The target is an Actinomycetota protein of the polyketide cyclase / dehydrase and lipid transport family, possibly a single domain of it.

Target sequence: MSTIQVADQTFVAAQPVRVGAAVAAPNRWRQWWPDLSLEVREDRAEQGIRWAVSGALTGTMEVWLEPALDGVILHYFLHAEPTGAFDSRKVLELNRIRRVAGKKMSFEIKGELEAGRKPGEPVG

Starting nanobody, numbered sequentially along the chain: QVQLVESGGGLVQAGGSLRLSCGASGTIVSINNMGWYRQASGKQRELVASILINGETIYADSVKGRFTISRDNAKNTVYLQMNSLKPEDTAVYYCKALRRSSGGIEEYWGQGTQVTVSS

Predicted structure:
């Protein structure tokens, strides 16, 4: 069981291929996770992407895209250990920080791909 | 292993209400989301409603405003409140749960509960 365990979900009203391309754009990863180094372990295109994580954390990170309705449920997973010594009294804070970072990534993609749509409007 | 048990189906007149329940038992750690699907005779199974791990809900357009999905974490149970039922809602309703494991994402399905809406 990892010290850092993030699991989160965000619905994105966009086609899976567009969401997959947005997540897999390497120039975006430094913006979302500036203290991590990511190595692609599996690029699944419209189904998502898996990374090995190094840097401030050591472990695995994954996005899985579940088709739903007229879009996808973007599943975000991070299972990792802090690299080096860490204060075990701050485990909850460390997990919160990583959950916020993952949710920020998800909301940026959602906002970009849903831009201009009124609440409740279908994707196409 | 996760086991899902649905209940609350039955026969109801149009305009009536039903509440479906789906209890999850067994090893339930790492369940990511739960949802309801339905399959009418001769049709493909379709998503009705899903509740995400963060509490966000999504609904098929055909049920928005009439159905409400909710979850009771203390009971590991998800509910589907179905109001203003129409004959077109007649179907077998299935509960689905997702669990992340080391090998990926696993889907679990209940046995289904029949909902019949008479005109």
């Amino acid at each position: 069981m990892s010290t850092i365990q993030v699991a989160d979900q965000t619905f994105v009203a966009a086609q899976p291929v567009r969401v997959g391309a947005a997540v897999a754009a390497p120039n975006r990863w430094r913006q979302w996770w500036p203290d991590l180094s990511l190595e692609v372990r599996e690029d699944r295109a419209e189904q998502g992407i898996r990374w090995a994580v190094s840097g401030a954390l050591t472990g695995t990170m994954e996005v899985w895209l579940e088709p739903a309705l007229d879009g996808v449920i973007l599943h975000y997973f991070l299972h990792a250990e802090p690299t080096g010594a860490f204060d075990s009294r701050k485990v909850l804070e460390l997990n919160r920080i990583r959950r916020v970072a993952g949710k920020k990534m998800s909301f940026e993609i959602k906002g970009e791909l849903e831009a201009g749509r009124k609440p409740g409007e279908p994707v196409g | 292993q996760v086991q899902l048990v649905e209940s609350g189906g039955g026969l109801v007149q149009a305009g009536g209400s039903l509440r479906l329940s789906c209890g999850a038992s067994g090893t339930i750690v790492s369940i990511n989301n739960m949802g309801w699907y339905r399959q009418a005779s001769g049709k493909q199974r379709e998503l009705v409603a899903s509740i995400l791990i963060n509490g966000e809900t999504i609904y098929a357009d055909s049920v928005k405003g009439r159905f409400t999905i909710s979850r009771d974490n203390a009971k590991n149970t998800v509910y589907l409140q179905m109001n203003s039922l129409k004959p077109e809602d007649t179907a077998v309703y299935y509960c689905k749960a997702l669990r992340r494991s080391s090998g990926g994402i696993e889907e679990y399905w209940g046995q289904g509960t029949q909902v019949t809406v008479s005109s």

All structures and binding effects here are model predictions, so experiments might show something different.

## Mutant 1: E56V/L98Y

With E56V/L98Y, affinity for the target will probably decrease. In the starting design, E56 in the binder's CDR2 only grazes target Q9, T10 and F11, while L98 in CDR3 rests against target W64. The mutant has no reliable pose, so its contacts cannot be read. Either the lost charge or the added bulk could be responsible, and the starting design remains the current lead.

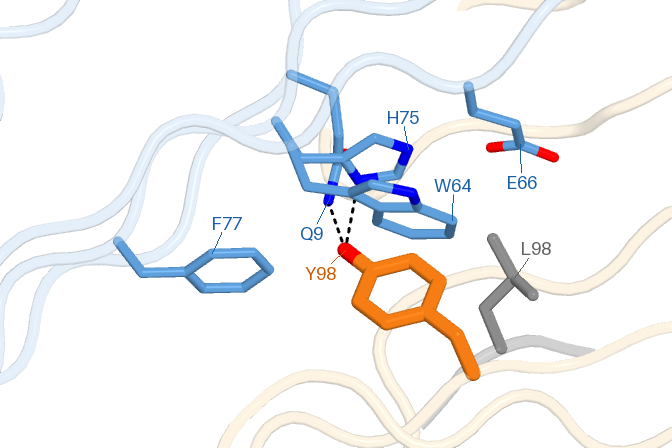
L98Y near target W64, E66 and H75, with the old side chain in gray, the new one in orange and target residues in blue. The close-ups each come from a single predicted structure, whose polar contacts are dashed; the discussion ignores those that don't recur across predictions.

## Mutant 2: E56K

Given E56K, the model expects diminished binding. The charge at the edge of the CDR2 contact is reversed, and the model cannot place the binder with confidence. Both mutants lacking this glutamate fare worse, so its negative charge may help despite its light contact. The substitution is dropped.

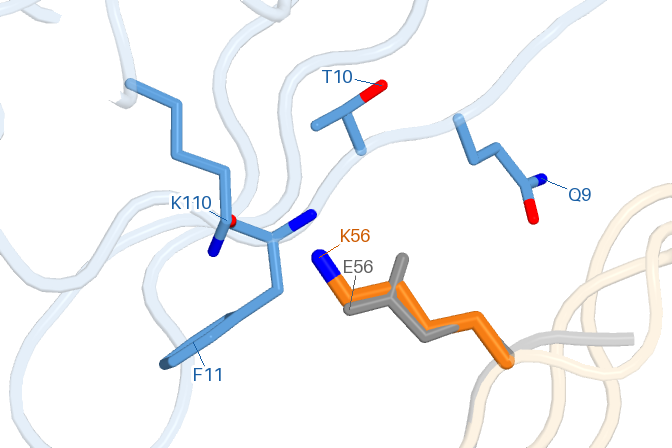
E56K laid onto the earlier pose, near target Q9, T10, F11 and K110.

## Mutant 3: R100M

The predicted binding verdict on R100M: worsened. R100, in CDR3, forms a salt bridge with target E62 and lies against target F77 and H79. Methionine keeps a long, flexible chain but gives up the charged, hydrogen-bonding tip, and no dependable pose emerges. A purely nonpolar chain seems insufficient here, and the lead keeps its arginine.

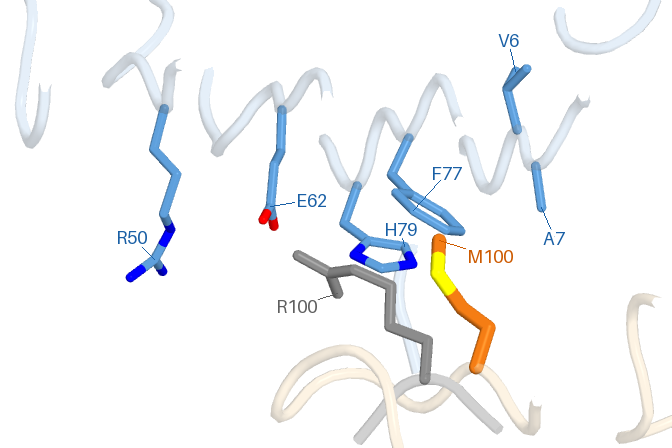
R100M near target R50, E62, F77 and H79.

## Mutant 4: R100Y

With R100Y, affinity will probably increase greatly. Arginine's salt bridge to target E62 disappears, but tyrosine packs against target A7, H75 and F77 and hydrogen-bonds to Q9 and H75. Elsewhere, the binder's framework Y37 gains a hydrogen bond to target E66, and its E107 no longer sits close to that like-charged residue. Binder N33 loses its contact with target Q9.

The salt bridge is evidently dispensable when something better replaces it. Tyrosine offers a rigid ring to lay across the target's strands and a hydroxyl for their polar side chains, which may explain its advantage over methionine. This mutant becomes the current lead.

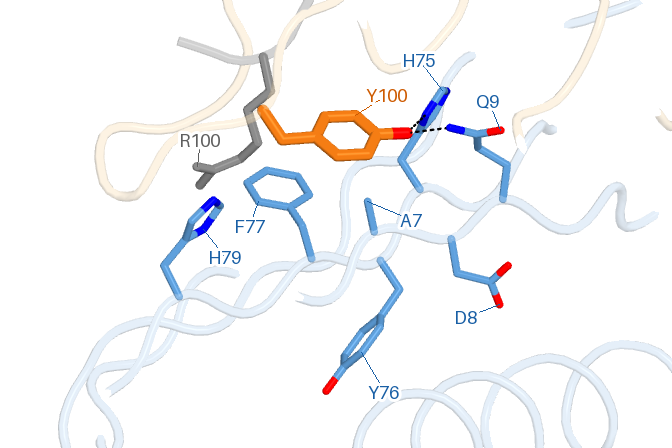
R100Y among target A7, Q9, H75 and F77.

## Mutant 5: I58T/G103L

Given I58T/G103L, the model expects sharply diminished binding. In the lead, I58 of CDR2 sits on a hydrophobic patch formed by target F11, L69 and I73, and G103 of CDR3 just brushes target R50. The mutant yields no trustworthy pose. Threonine may be too small and polar for the patch, or leucine may restrict a loop that glycine leaves flexible. The two effects cannot be separated, and neither substitution is kept.

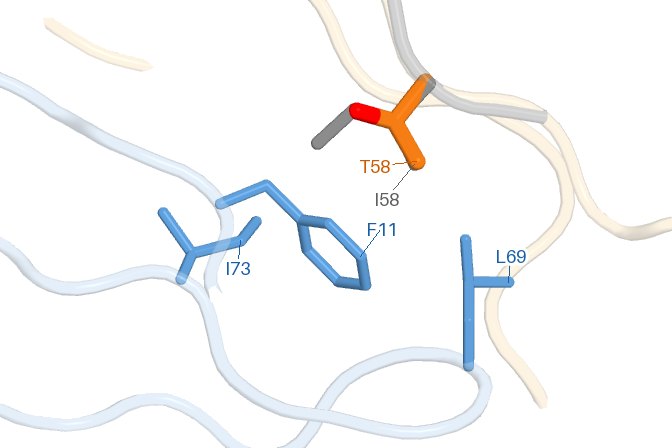
I58T laid onto the earlier pose, beside target F11, L69 and I73.

## Mutant 6: I58V/S102H

The predicted binding verdict on I58V/S102H: much worsened. Valine is one carbon shorter than isoleucine, and here it reaches only target L69, losing F11 and I73. In CDR3, S102 packs against target H79, whereas histidine makes only glancing contact with T60 and H79. Packing thins at both sites, so either could account for the decline. The lead is unchanged.

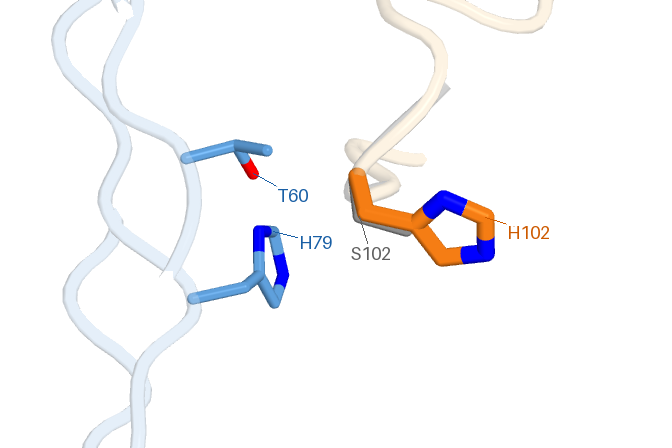
S102H near target T60 and H79.

## Mutant 7: G103Y

With G103Y, affinity will probably fall steeply. The binder's glycine, in faint contact with target R50, gives way to a large aromatic residue, and the model finds no convincing pose. That leaves no contacts to explain the result. The lead still carries only R100Y.

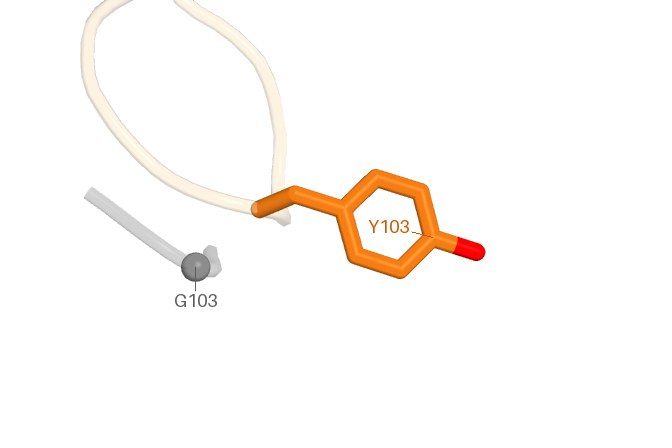
G103Y, with no target residue close enough to be drawn.

## Mutant 8: Y59S

Given Y59S, the model expects improved binding. This position at the end of CDR2 only skims target L69, whether it holds tyrosine or serine. The one new contact is far along the chain, where binder S102 packs against target T60. The local contacts do not explain the gain, which may come from a subtle shift in how the binder sits. The current lead is now Y59S/R100Y.

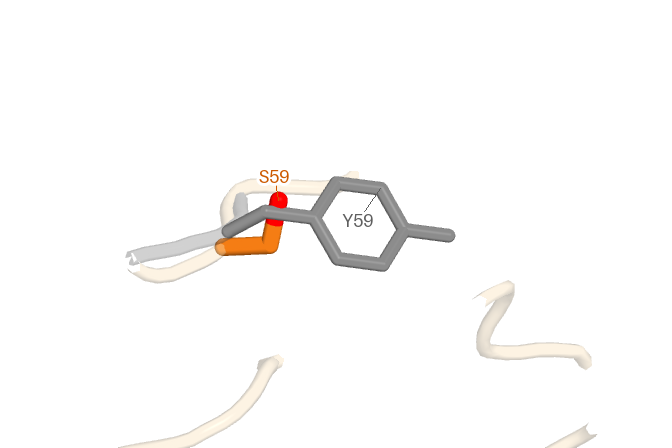
Y59S, with no target residue near enough to appear.

## Mutant 9: N54Q

The predicted binding verdict on N54Q: much worsened. In the current lead, N54 of CDR2 has no consistent contact with the target. Glutamine, longer by one methylene, reaches target D8 and forms a hydrogen bond, while binder S102 loses its packing on target T60. An added hydrogen bond is no guarantee of progress, perhaps because making it disturbs the fit elsewhere. The asparagine stays.

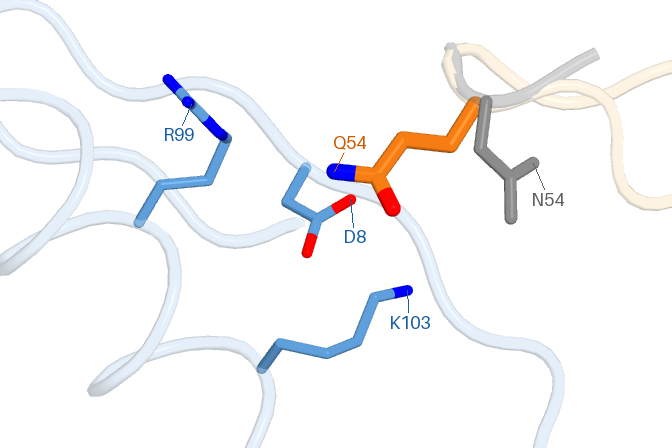
N54Q near target D8, R99 and K103.

## Mutant 10: N54Q/G103Y

With N54Q/G103Y, affinity will probably drop a long way. Binder Q54 again hydrogen-bonds to target D8, and Y103 trades glycine's faint touch on target R50 for no lasting contact. Binder Y100 picks up target H79 but loses A7. Two hydrogen bonds also go: the backbone bond between binder N32 and target Q9, and the one between binder Y37 and target E66. N54Q alone already brings a large predicted loss, so the tyrosine's share is unclear. The pair is discarded.

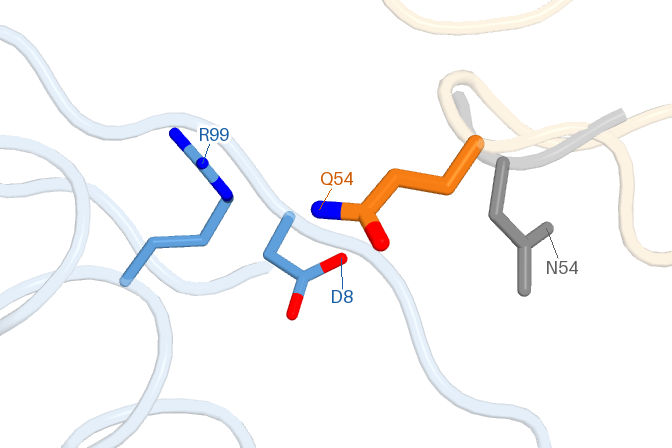
N54Q in the double mutant, near target D8 and R99.

## Mutant 11: I58V/L98F

Given I58V/L98F, the model expects greatly diminished binding. Binder V58 keeps target F11 and L69 but again misses I73. F98 retains leucine's contact with target W64 and extends to E66 and H75, and framework L47 gains target A68. However, the N32 backbone bond to target Q9 and the S102 packing on target T60 are lost.

Every mutant that shortens I58 fares badly, which suggests the patch needs isoleucine's reach, though each carries a second substitution that could be to blame. The lead stands.

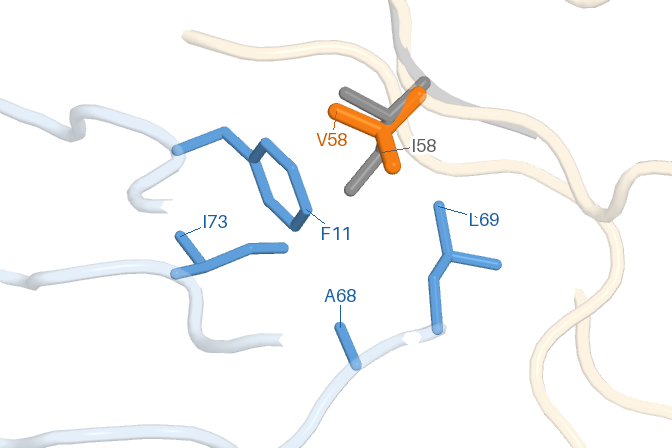
I58V beside target F11, A68, L69 and I73.

## Mutant 12: N33A/L98N

The predicted binding verdict on N33A/L98N: worsened. In the lead, N33 of CDR1 lies against target H75, while alanine contacts Q9 instead. Binder N98 still meets target W64, but offers it a polar amide in place of a hydrocarbon. Binder E107 now touches W64 and comes close to target E66, setting two negative charges together. The N32 backbone bond to target Q9 and the S102 contact with target T60 also vanish. Neither substitution can be singled out, and both are dropped.

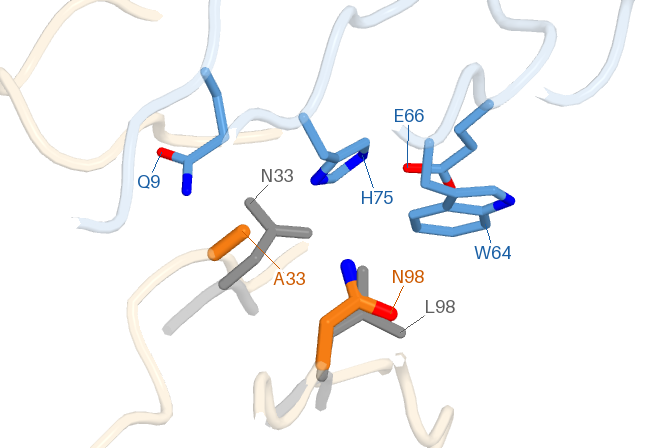
N33A/L98N near target Q9, W64, E66 and H75.

## Mutant 13: L98A

With L98A, affinity will probably decrease markedly. Alanine still touches target W64, though a methyl group can cover much less of a tryptophan than leucine can. Binder N33 gains a hydrogen bond to target E66, L47 meets target A68, and E107 meets W64. Against that, binder Y100 loses both its packing on target A7 and its hydrogen bond to Q9, and S102 leaves target T60. Leucine may therefore help position the rest of CDR3, and it stays in the lead.

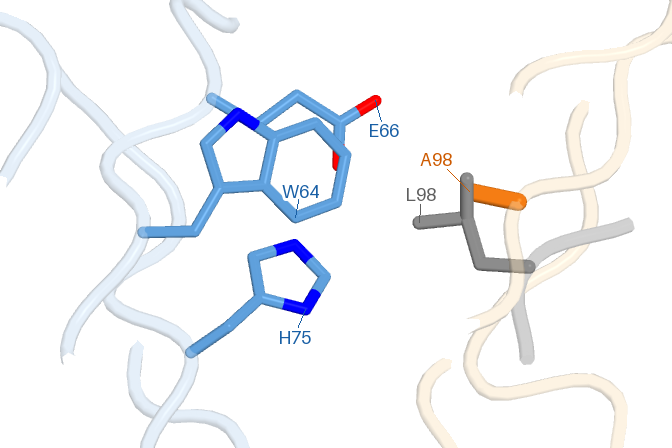
L98A near target W64, E66 and H75.

## Mutant 14: S102N

Given S102N, the model expects much weaker binding. In the current lead, binder S102 makes a backbone hydrogen bond to target R50 and packs against T60. Asparagine holds no stable contact, while binder Y100 loses its packing on target H75 and N32 its backbone bond to target Q9. Together with the earlier histidine mutant, this suggests that a small residue lets this part of the loop lie close to the target. Serine is retained.

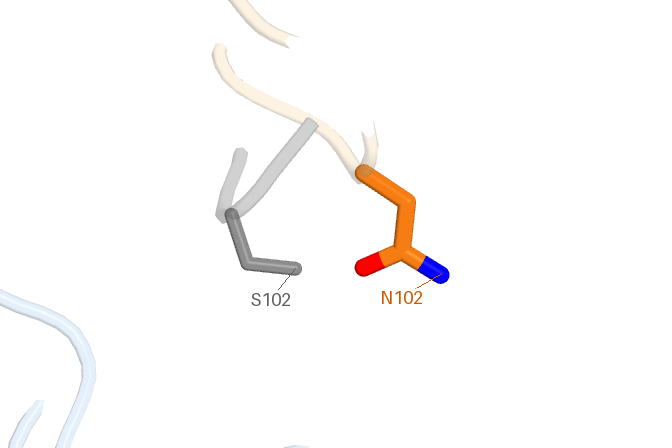
S102N, with the old binder laid onto the new pose and no target residue close enough to be drawn.

## Mutant 15: L98T

The predicted binding verdict on L98T: much worsened. Threonine keeps contact with target W64, but binder Y100 exchanges its packing on target A7 and its bond to Q9 for packing on E62 and H79. Binder E107 again approaches target E66, and the N32 backbone bond to target Q9 is lost.

As with alanine, a shorter side chain at 98 goes with a displaced Y100. Merely touching W64 is apparently not enough, and leucine's size and shape seem to matter. The lead keeps L98.

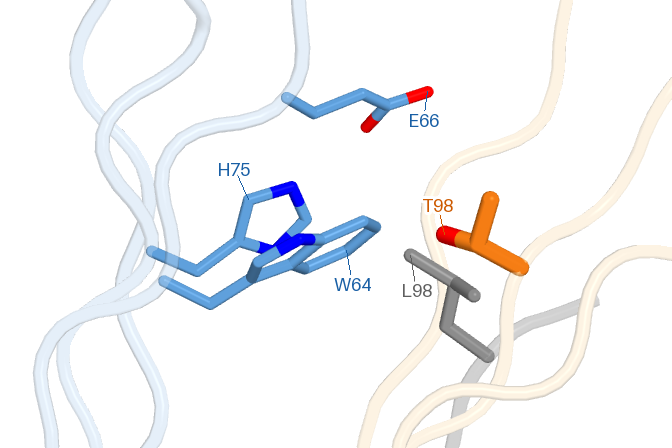
L98T near target W64, E66 and H75.

## Mutant 16: L52R

With L52R, affinity will probably decline sharply. L52 of CDR2 packs against target Q9, next to I53, whose backbone hydrogen-bonds to that same residue. With arginine, the predicted pose is too uncertain to interpret. A long, charged side chain may be hard to accommodate where CDR2 presses against the target's strand. The substitution is not carried forward.

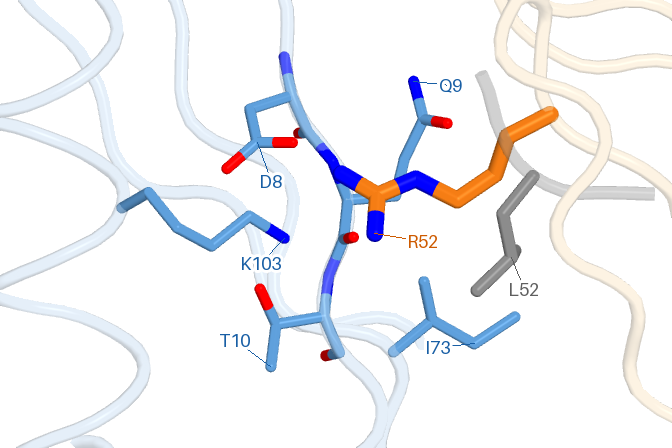
L52R laid onto the earlier pose, near target D8, Q9, I73 and K103.

## Mutant 17: G103D

Given G103D, the model expects strongly diminished binding. The binder's glycine lies at the fringe of target R50, so an aspartate could in principle form a salt bridge there. It makes no persistent contact at all, and binder E107 ends up near the like-charged target E66. A nearby opposite charge helps little unless the loop can present the side chain to it. The lead remains Y59S/R100Y.

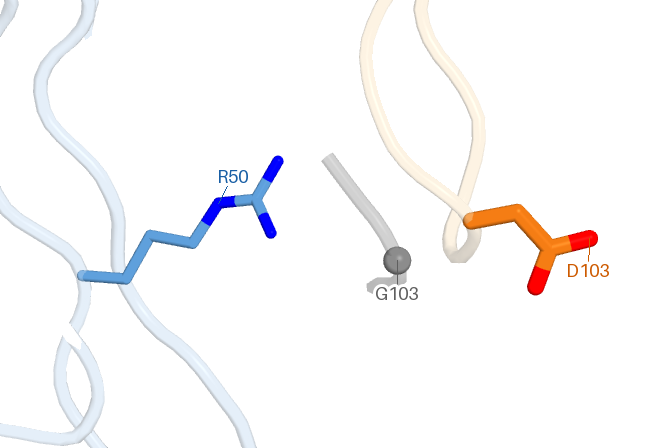
G103D near target R50.

## Mutant 18: S101L/G103Y

The predicted binding verdict on S101L/G103Y: improved. In CDR3, S101 only brushes target F77 and H79, whereas L101 makes a backbone hydrogen bond to H79. Binder Y103 goes from glycine's marginal contact to packing against target R41, R50, W51 and T60, and hydrogen-bonds to the backbone of W51 and A52. Its neighbors engage too, with backbone hydrogen bonds from binder S102 to target T60 and from binder G104 to target E62.

G103Y fares badly both alone, before Y59S is present, and alongside N54Q. Leucine at 101 may favor a loop shape that delivers the tyrosine to this site. S101L is never tested alone, however, so the credit belongs to the pair, which joins the lead.

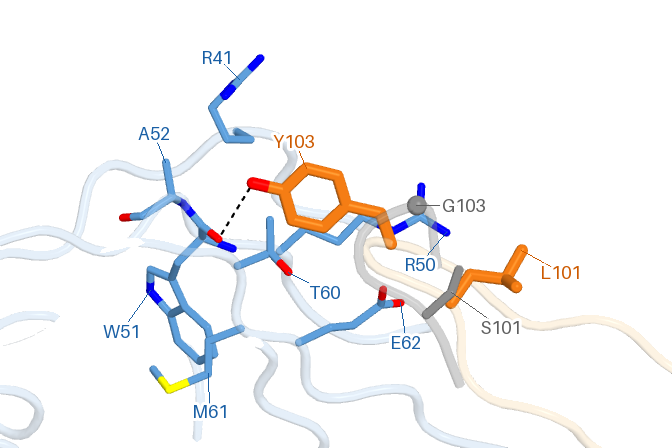
S101L/G103Y with target R41, R50, W51, A52, T60 and E62.

## The final design

The best design overall carries Y59S/R100Y/S101L/G103Y. It has a confidently modelled interface and is predicted to bind far better than the starting nanobody.

Final sequence: QVQLVESGGGLVQAGGSLRLSCGASGTIVSINNMGWYRQASGKQRELVASILINGETISADSVKGRFTISRDNAKNTVYLQMNSLKPEDTAVYYCKALRYLSYGIEEYWGQGTQVTVSS

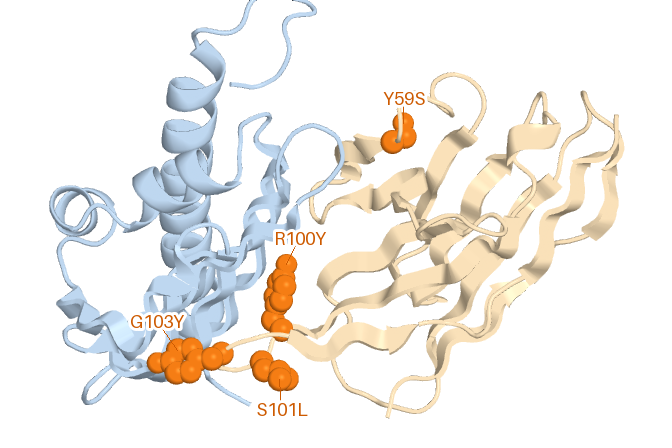
The final complex, with the target in pale blue, the binder in pale orange and the side chains that differ from the start as orange spheres.

## What this target wants

The predictions favor a CDR3 that lies across the target's strands, combining aromatic packing with hydrogen bonds. Tyrosine at binder position 100 brings the largest predicted gain, engaging target A7, Q9, H75 and F77. A second tyrosine at 103 reaches target R41, R50, W51 and T60, but is favored only in the design that also has L101. Around it, the small S102 and G104 bond to the target through their backbones. Leucine is the preferred residue tried at 98, where it shares target W64 with binder I105.

Outside that stretch, the favored design keeps hydrophobic side chains in CDR2, with L52 and I53 against the target's Q9 strand and I58 on its F11, L69 and I73 patch. The backbones of binder N32 and I53 bond to target Q9, while binder Y37 and K96 meet target E66 with a hydrogen bond and a salt bridge. Serine is preferred to tyrosine at 59, for reasons the contacts leave open.

The predictions argue against shrinking L98, enlarging S102, lengthening N54, or placing arginine at 52, lysine at 56, methionine at 100 or aspartate at 103. Less certainly, they disfavor shortening I58, putting an aromatic ring at 98, and letting binder E107 approach target E66. They do not reward a new contact that comes at the cost of established ones, especially those at target Q9 and T60.